# Shaping a nanobody against EthD

The target is EthD, the ethyl tert-butyl ether degradation protein from Pseudomonadota, and the sequence used here may cover just one domain.

Target sequence: MLKQIVLLKRRPGMTMEEFKDYYENVHSKLGEKYMPLARRYFRRYVCPEPNPITRQVEELDFDVVMEIWWDSREDFESTMESIGSGEIHRLFVEDEKKIFDRHSNRVFTVEEKESVMDRSWEGC

The site is mostly helical, with a loop contributing Arg11 and Met14. It mixes hydrophobic and aromatic side chains, including Tyr22, Val26, Leu30 and Tyr34, with charged ones such as Lys33 and Lys98.

The binder is a 118-residue nanobody that starts as: QVQLVESGGGLVQPGGSLRLSCAASGFTFSSAVMNWYRQVPGQGLEWVTSIIYNGYALYADSVKGRFTVSRDNPKSTVSLQMNSLKPEDTGVYYCMALDLSPDITPHWGQGTQVTVSS

The predicted pose of the binder on its target:
Amino acid sequence: MLKQIVLLKRRPGMTMEEFKDYYENVHSKLGEKYMPLARRYFRRYVCPEPNPITRQVEELDFDVVMEIWWDSREDFESTMESIGSGEIHRLFVEDEKKIFDRHSNRVFTVEEKESVMDRSWEGC
Amino acid sequence: QVQLVESGGGLVQPGGSLRLSCAASGFTFSSAVMNWYRQVPGQGLEWVTSIIYNGYALYADSVKGRFTVSRDNPKSTVSLQMNSLKPEDTGVYYCMALDLSPDITPHWGQGTQVTVSS
């Protein structure tokens, strides 16, 4: 499983409510339509917590951790190629400009290491 | 047949107002994202505003506070109230529907000319 992560910031002057409403009702539909090889497609809206050192809730550089799961790198790369050109690309770019601060976007994949947690310890 | 027909363009003095209208047919209007774009002389096509199914609107920074978009879903119309018009608002204004069902397809009107000049 290849997991792609995109950190996204809303366009300056938008509220989170405005941003969620457009993203969930409009922009996410482009992804659903044009990424048929995606196994999972998430928009994880950030809920800021107090900084553990300053104890302040600070404005973050992103509002969404967007995540797409691919069965393989081939599926990921073929999808990026198919949406990266022509009319589909123009449709995505034009819609992104309406809601994102696009210079703030950060795109990466992750190497995942998972611990096995011993929940059988019930000794509270 | 999908049709978008813009109206209400014209010549106006700086600081004046115009109201554009777009009549739509041939697709599911109530689920479409309705948009206004403009072609400004010497520049590419510029996004002006969008309005979604529930009436929530987004504006380009250059028009925010001066322009107001609205939609009437029963009548399949979208309107653009343009106040405090400036010479840089001159251009051809296009209505565009982003139809979300069953295909995601942009549909364009023919445009209406807005000229802001003394």
């Amino acid at each position: 499983m290849l997991k792609q992560i995109v950190l996204l910031k809303r366009r300056p002057g938008m509220t989170m409510e405005e941003f969620k409403d457009y993203y969930e009702n409009v922009h996410s539909k482009l992804g659903e339509k044009y990424m048929p090889l995606a196994r999972r497609y998430f928009r994880r809206y950030v809920c800021p917590e107090p900084n553990p050192i300053t104890r302040q809730v600070e404005e973050l550089d992103f509002d969404v951790v967007m995540e797409i799961w691919w069965d393989s790198r081939e599926d990921f790369e073929s999808t990026m190629e198919s949406i990266g050109s022509g009319e589909i690309h123009r449709l995505f770019v034009e819609d992104e400009k309406k809601i994102f601060d696009r210079h703030s976007n950060r795109v990466f994949t992750v190497e995942e290491k998972e611990s096995v947690m011993d929940r059988s310890w019930e000794g509270c | 047949q999908v049709q978008l027909v813009e109206s209400g363009g014209g010549l106006v003095q700086p600081g004046g107002s115009l109201r554009l209208s777009c009549a739509a047919s041939g697709f599911t209007f109530s689920s479409a994202v309705m948009n206004w774009y403009r072609q400004v002389p010497g520049q590419g096509l510029e996004w002006v505003t969008s309005i979604i199914y529930n009436g929530y609107a987004l504006y380009a920074d250059s028009v925010k506070g001066r322009f107001t978009v609205s939609r009437d879903n029963p009548k399949s119309t979208v309107s653009l109230q343009m106040n405090s018009l400036k010479p840089e608002d001159t251009g051809v204004y296009y209505c565009m529907a982003l139809d979300l069902s069953p295909d995601i397809t942009p549909h364009w009107g023919q445009g209406t000319q807005v000229t802001v000049s003394s």

Numbering runs sequentially along each chain rather than following an antibody scheme. All structures and binding outcomes here come from computation, not experiment. Mutations are always in the binder, and each variant is built on and compared with the reference, the best design so far.

## 1. What does Leu58Met + Tyr59Lys do?

This variant is expected to be a weaker binder than the starting design. In CDR2, Met58 keeps leucine's packing against target Met14 and Tyr22 and also reaches target Lys98 and Ile99. Lys59 preserves the backbone hydrogen bond to target Arg11. These contacts do not explain the decline.

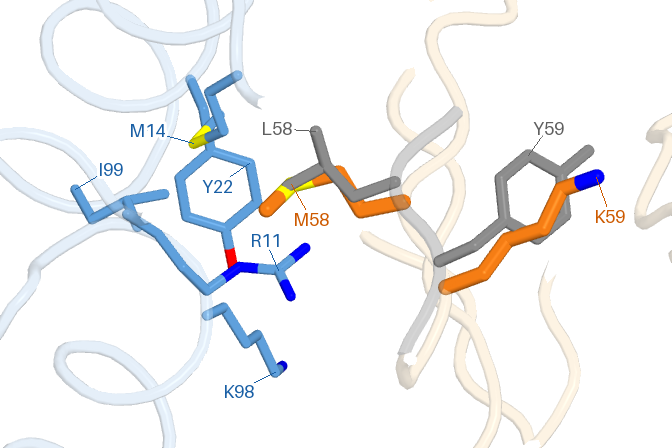
Leu58Met + Tyr59Lys near target Arg11, Met14 and Tyr22, with old side chains gray, new ones orange and target residues blue. Each close-up shows one of several predicted models, with close polar atoms joined by dashes; only those that persist from model to model count as bonds in the text.

## 2. How does Leu98Arg + Ile104Glu fare?

It scores far below the reference, and its placement on the target is uncertain. In the reference, CDR3's Ile104 rests against target Lys29, Leu30, Lys33 and Tyr34, while binder Leu98 grazes target Val26, Leu91 and Asp95. Charges probably fit poorly where these hydrophobic side chains sat.

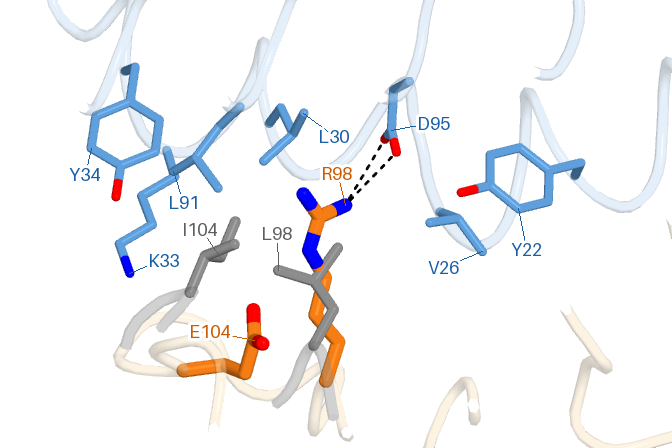
Leu98Arg + Ile104Glu with target Val26, Leu30, Tyr34 and Leu91.

## 3. What follows from Asn35Tyr + Asp103Pro?

Predicted binding falls sharply, and no reliable arrangement emerges. CDR1's Asn35 normally hydrogen-bonds to target Lys98, and CDR3's Asp103 forms a salt bridge with target Lys33. Tyrosine may crowd the first contact, and uncharged proline cannot make the second.

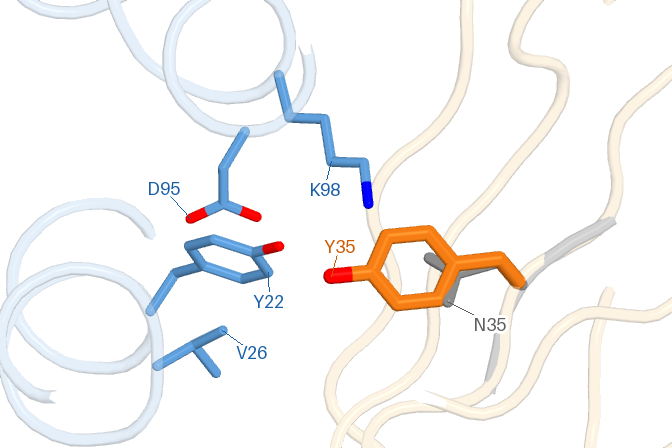
Asn35Tyr, laid onto the reference pose, near target Asp95 and Lys98.

## 4. Where does Ser50Gln + Ile52Lys + Tyr56Lys land?

It lands far below the reference, without a dependable binding mode. These CDR2 mutations lengthen Ser50, beside target Lys98, and replace Ile52 and Tyr56, which lie against target Tyr22 and Glu18. Lysine could complement that glutamate, but probably substitutes poorly for isoleucine against an aromatic ring.

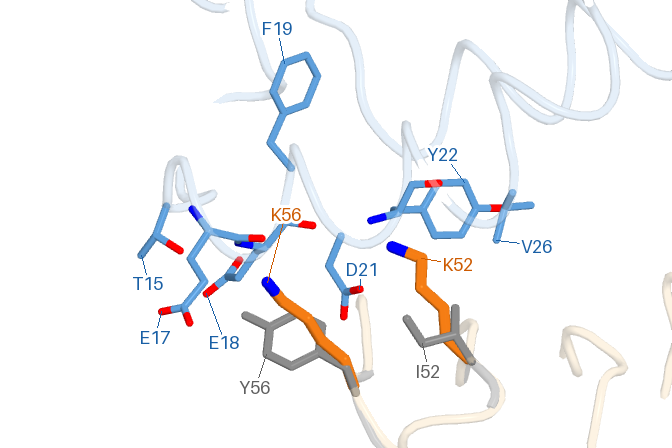
Ile52Lys and Tyr56Lys, overlaid on the reference pose, beside target Glu18, Asp21 and Tyr22.

## 5. What about Val33Leu + Asn35Ser + Ile52Leu?

A much weaker binder is expected, and the model cannot place it with confidence. Binder Val33 and Ile52 ordinarily meet target Val26 and Tyr22. Leucine keeps their hydrophobicity but changes their shape, and serine may be too short to reach target Lys98. Even conservative mutations can fare badly together.

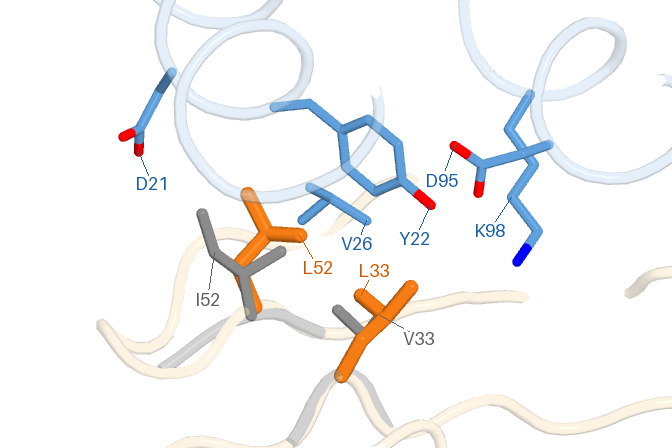
Val33Leu and Ile52Leu, placed on the reference pose, with target Tyr22 and Val26.

## 6. How does Tyr59Gln + Leu100Thr compare?

The pair scores below the reference. Gln59 retains the backbone bond to target Arg11, while CDR3's smaller Thr100 gives up leucine's light touch on target Val26. Binder Leu58 leaves target Met14, Asp103 loses its salt bridge, and Ile104's backbone bond switches from target Tyr34 to Lys33. The cost may lie in these indirect shifts.

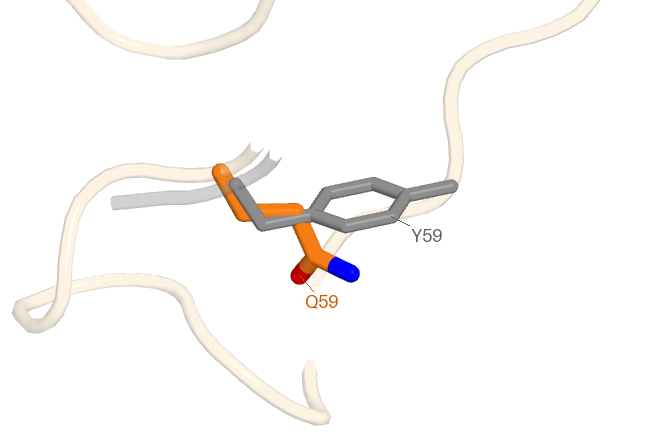
Tyr59Gln, with no target residue close enough to draw.

## 7. What comes of Val33Gly + Tyr53Arg + Leu98Val?

The score drops far below the reference, and the complex has no trustworthy pose. Glycine removes the side chain that covered target Val26, arginine replaces a CDR2 ring lying against target Asn25, and valine shortens a peripheral CDR3 residue. Lost hydrophobic packing is a plausible cause, though no mutation is isolated.

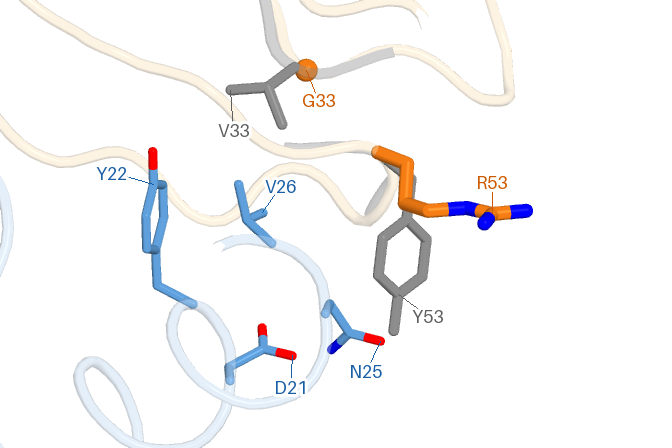
Val33Gly and Tyr53Arg, superimposed on the reference pose, near target Asn25 and Val26.

## 8. What does Ser31Asn + Tyr53Gly change?

This variant is expected to be a stronger binder and becomes the reference. CDR1 position 31 makes no lasting target contact as either residue, and Gly53 gives up tyrosine's packing on target Asn25. Losing a contact does not explain a gain, though glycine might let CDR2 settle more comfortably.

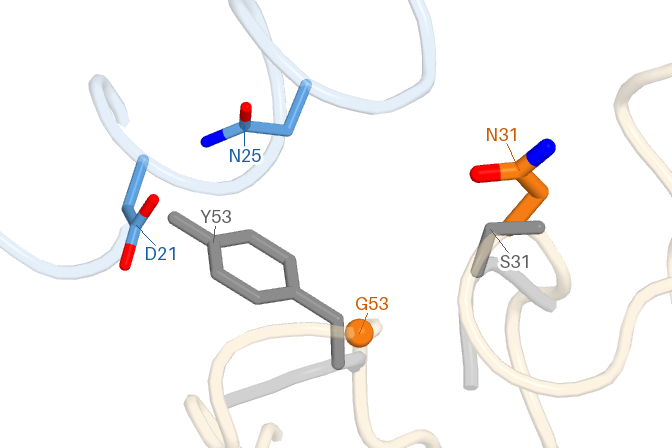
Ser31Asn + Tyr53Gly with target Asp21 and Asn25.

## 9. How does Leu100Phe + Pro102Asp perform?

It scores below the new reference. Phe100 spreads across target Val26, Lys29 and Leu30, well beyond leucine's glancing contact, and Asp102 makes a backbone hydrogen bond to target Lys33. However, binder Asn54 loses its hydrogen bond to target Asp21, and Asp103 loses its salt bridge. Those losses may outweigh the added packing.

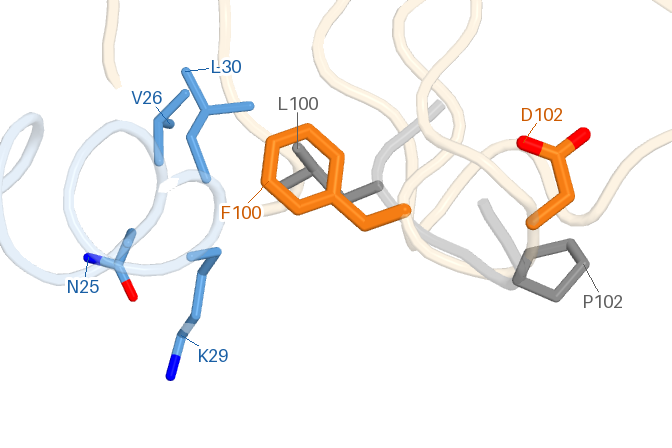
Leu100Phe + Pro102Asp beside target Val26, Lys29 and Leu30.

## 10. What happens with Tyr59Thr + Leu98Val?

The result is expected to be a far weaker binder. Thr59 keeps the backbone bond to target Arg11, but Val98 loses leucine's faint contacts with target Leu91 and Asp95. Binder Ile104 also stops packing against target Tyr34. These changes seem small for such a drop, so the replaced residues may also support the nanobody's own shape.

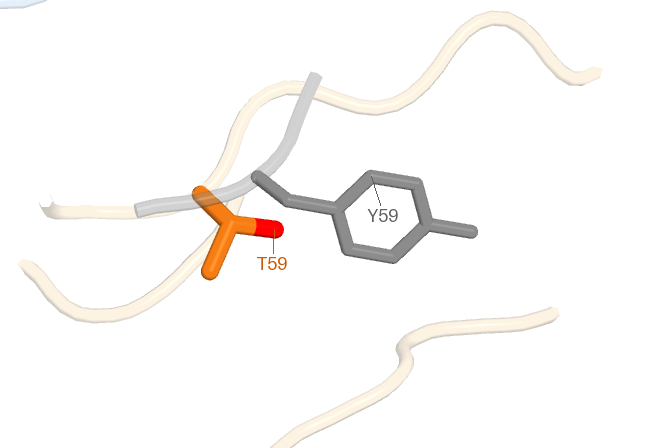
Tyr59Thr, with no target residue near enough to show.

## 11. Where does Tyr59Asp + Asp103Leu stand?

This combination scores below the reference. The backbone bond at position 59 survives again, but Leu103 only brushes target Lys33, and binder Ile104 loses its packing on target Tyr34. Leucine cannot pair with lysine's charge, which probably contributes.

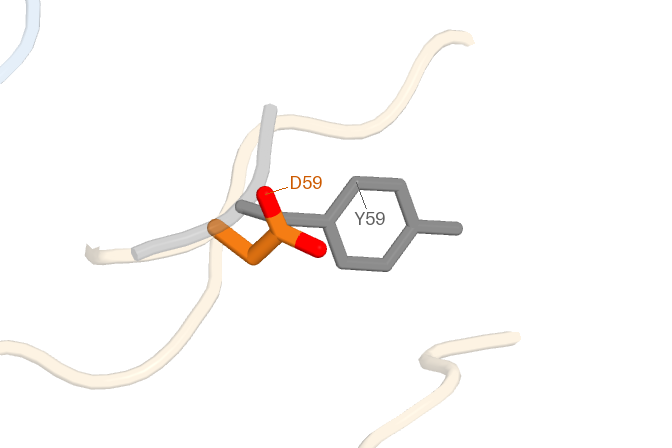
Tyr59Asp, shown without target residues because none lies close enough.

## 12. What is the effect of Ser50Gly + Leu58Phe?

A weaker binder is expected. Phe58 adds target Glu18 to leucine's contacts with Met14 and Tyr22, while Gly50 loses serine's slight contact with target Tyr22 and Lys98. Binder Pro102 gains a backbone bond to target Lys33, but Asn54 releases target Asp21. The larger ring or the missing serine may unsettle CDR2.

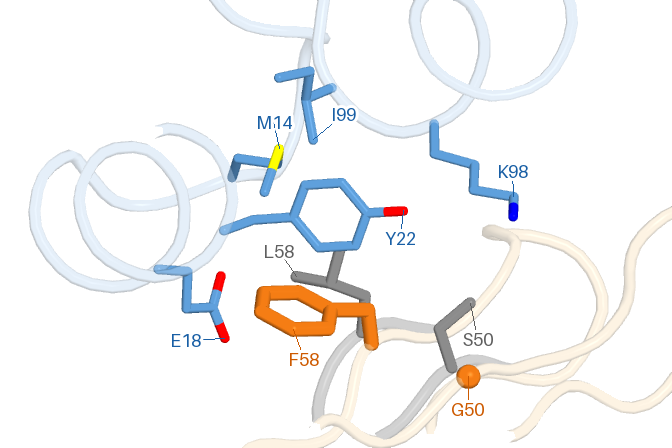
Ser50Gly + Leu58Phe among target Met14, Glu18, Tyr22 and Lys98.

## 13. How does Ser30Thr + Tyr56His turn out?

It scores above the reference and takes its place. CDR1 position 30 stays out of steady contact. Tyr56 lay across target Glu17, Glu18 and Asp21, hydrogen-bonding to Glu17, whereas the smaller His56 packs and hydrogen-bonds with Asp21 alone. Binder Pro102 also gains a backbone bond to target Lys33. A more compact side chain may suit this stretch of helix.

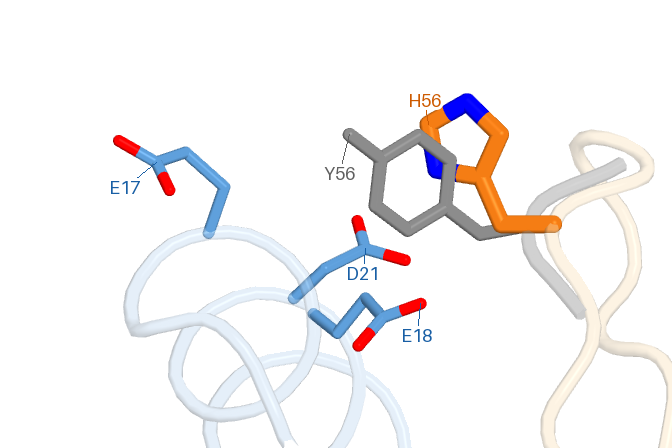
Tyr56His facing target Glu17, Glu18 and Asp21.

## 14. What does His56Leu + Ser101Gly + Pro106Glu bring?

The variant is expected to be a stronger binder, so all three mutations carry forward. Leu56 trades histidine's hydrogen bond for broader packing on target Glu18, Asp21 and Tyr22. In CDR3, position 101 remains without a steady partner. Where Pro106 only skimmed target Leu91, Glu106 packs against it and forms a salt bridge with target Arg90, despite the like charge of nearby Glu87. Either the packing or the charge pair could account for the gain.

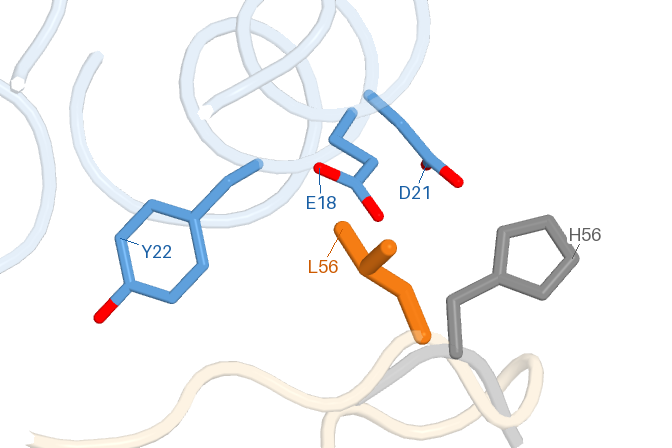
His56Leu beside target Glu18, Asp21 and Tyr22.

## 15. How does Ile52Trp + Ile104Thr score?

It scores far below the reference. Trp52 keeps isoleucine's contacts with target Tyr22 and Val26 and adds a hydrogen bond to Asp21. Meanwhile, binder Ser50 and Asn54 lose their hydrogen bonds to target Lys98 and Asp21, suggesting crowding. Small, polar Thr104 hardly reaches target Leu30, Lys33 and Tyr34, where isoleucine sat snugly.

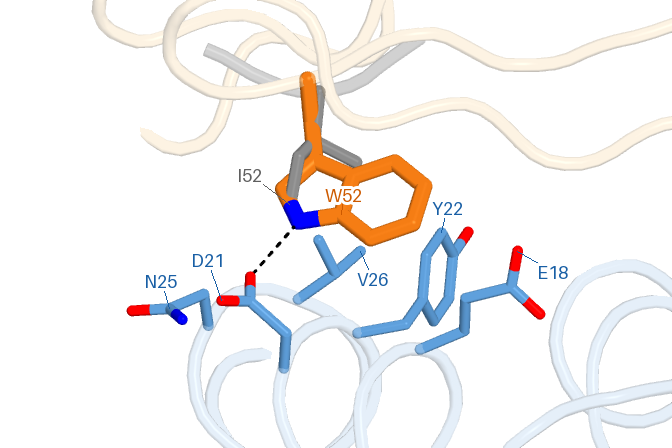
Ile52Trp near target Asp21, Tyr22 and Val26.

## 16. What results from Leu100His + Glu106Tyr?

Expect a much weaker binder. His100 makes only marginal contact with target Val26, where leucine now packs in the reference. Tyr106 hydrogen-bonds to target Glu87 and removes the like-charge pairing, but gives up target Arg90 and Leu91. The new bond apparently cannot offset the lost packing and salt bridge.

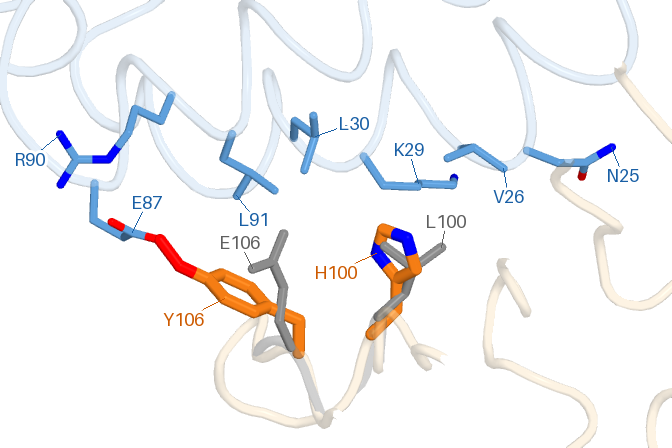
Leu100His + Glu106Tyr with target Val26, Glu87, Arg90 and Leu91.

## 17. How does Asn35Trp + Leu58Trp do?

The pair scores far below the reference and yields no convincing docked structure. Tryptophan is probably too bulky to stand in for Asn35 at target Lys98, or for Leu58 against target Met14 and Tyr22.

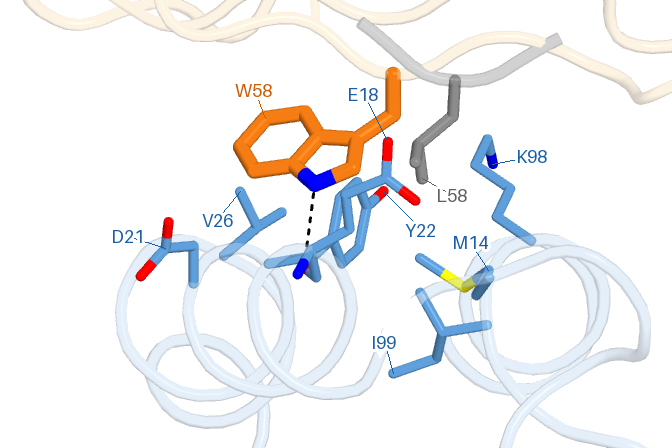
Leu58Trp, laid onto the reference pose, near target Met14, Tyr22 and Lys98.

## What this target wants

Variant 14 is the best overall, scoring far above the start with a confidently predicted interface. It carries Ser30Thr + Ser31Asn + Tyr53Gly + Tyr56Leu + Ser101Gly + Pro106Glu.

Its sequence is: QVQLVESGGGLVQPGGSLRLSCAASGFTFTNAVMNWYRQVPGQGLEWVTSIIGNGLALYADSVKGRFTVSRDNPKSTVSLQMNSLKPEDTGVYYCMALDLGPDITEHWGQGTQVTVSS

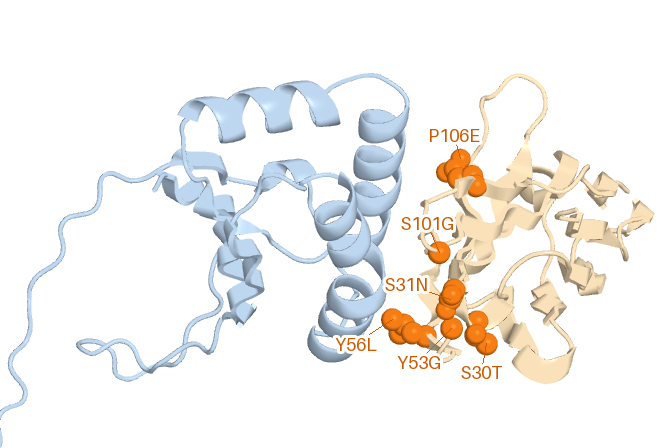
The final complex, with the target pale blue, the binder pale orange and side chains that differ from the start as orange spheres.

The predictions favor medium-sized aliphatic side chains over the target's hydrophobic surface. Binder Val33, Ile52, Leu56, Leu58 and Leu100 cover the stretch holding target Met14, Tyr22 and Val26, while binder Ile104 meets target Leu30 and Tyr34.

Around that packing, they favor small polar residues and complementary charges. Binder Asn35 and Ser50 hydrogen-bond to target Lys98, and binder Asn54 to target Asp21. Binder Asp61, Asp103 and Glu106 pair with target Arg11, Lys33 and Arg90, respectively, and framework Trp47 lies against target Arg11 and Lys98.

The predictions disfavor large rings at binder positions 35, 52, 58 and 100, polar replacements for Ile104, and loss of the Asp103 charge. They also favor keeping binder Tyr59 and Leu98, although their side chains contact little. Because mutations always come in groups, these preferences are inferences. A recurring lesson is that a new contact means little until you check which existing ones disappear.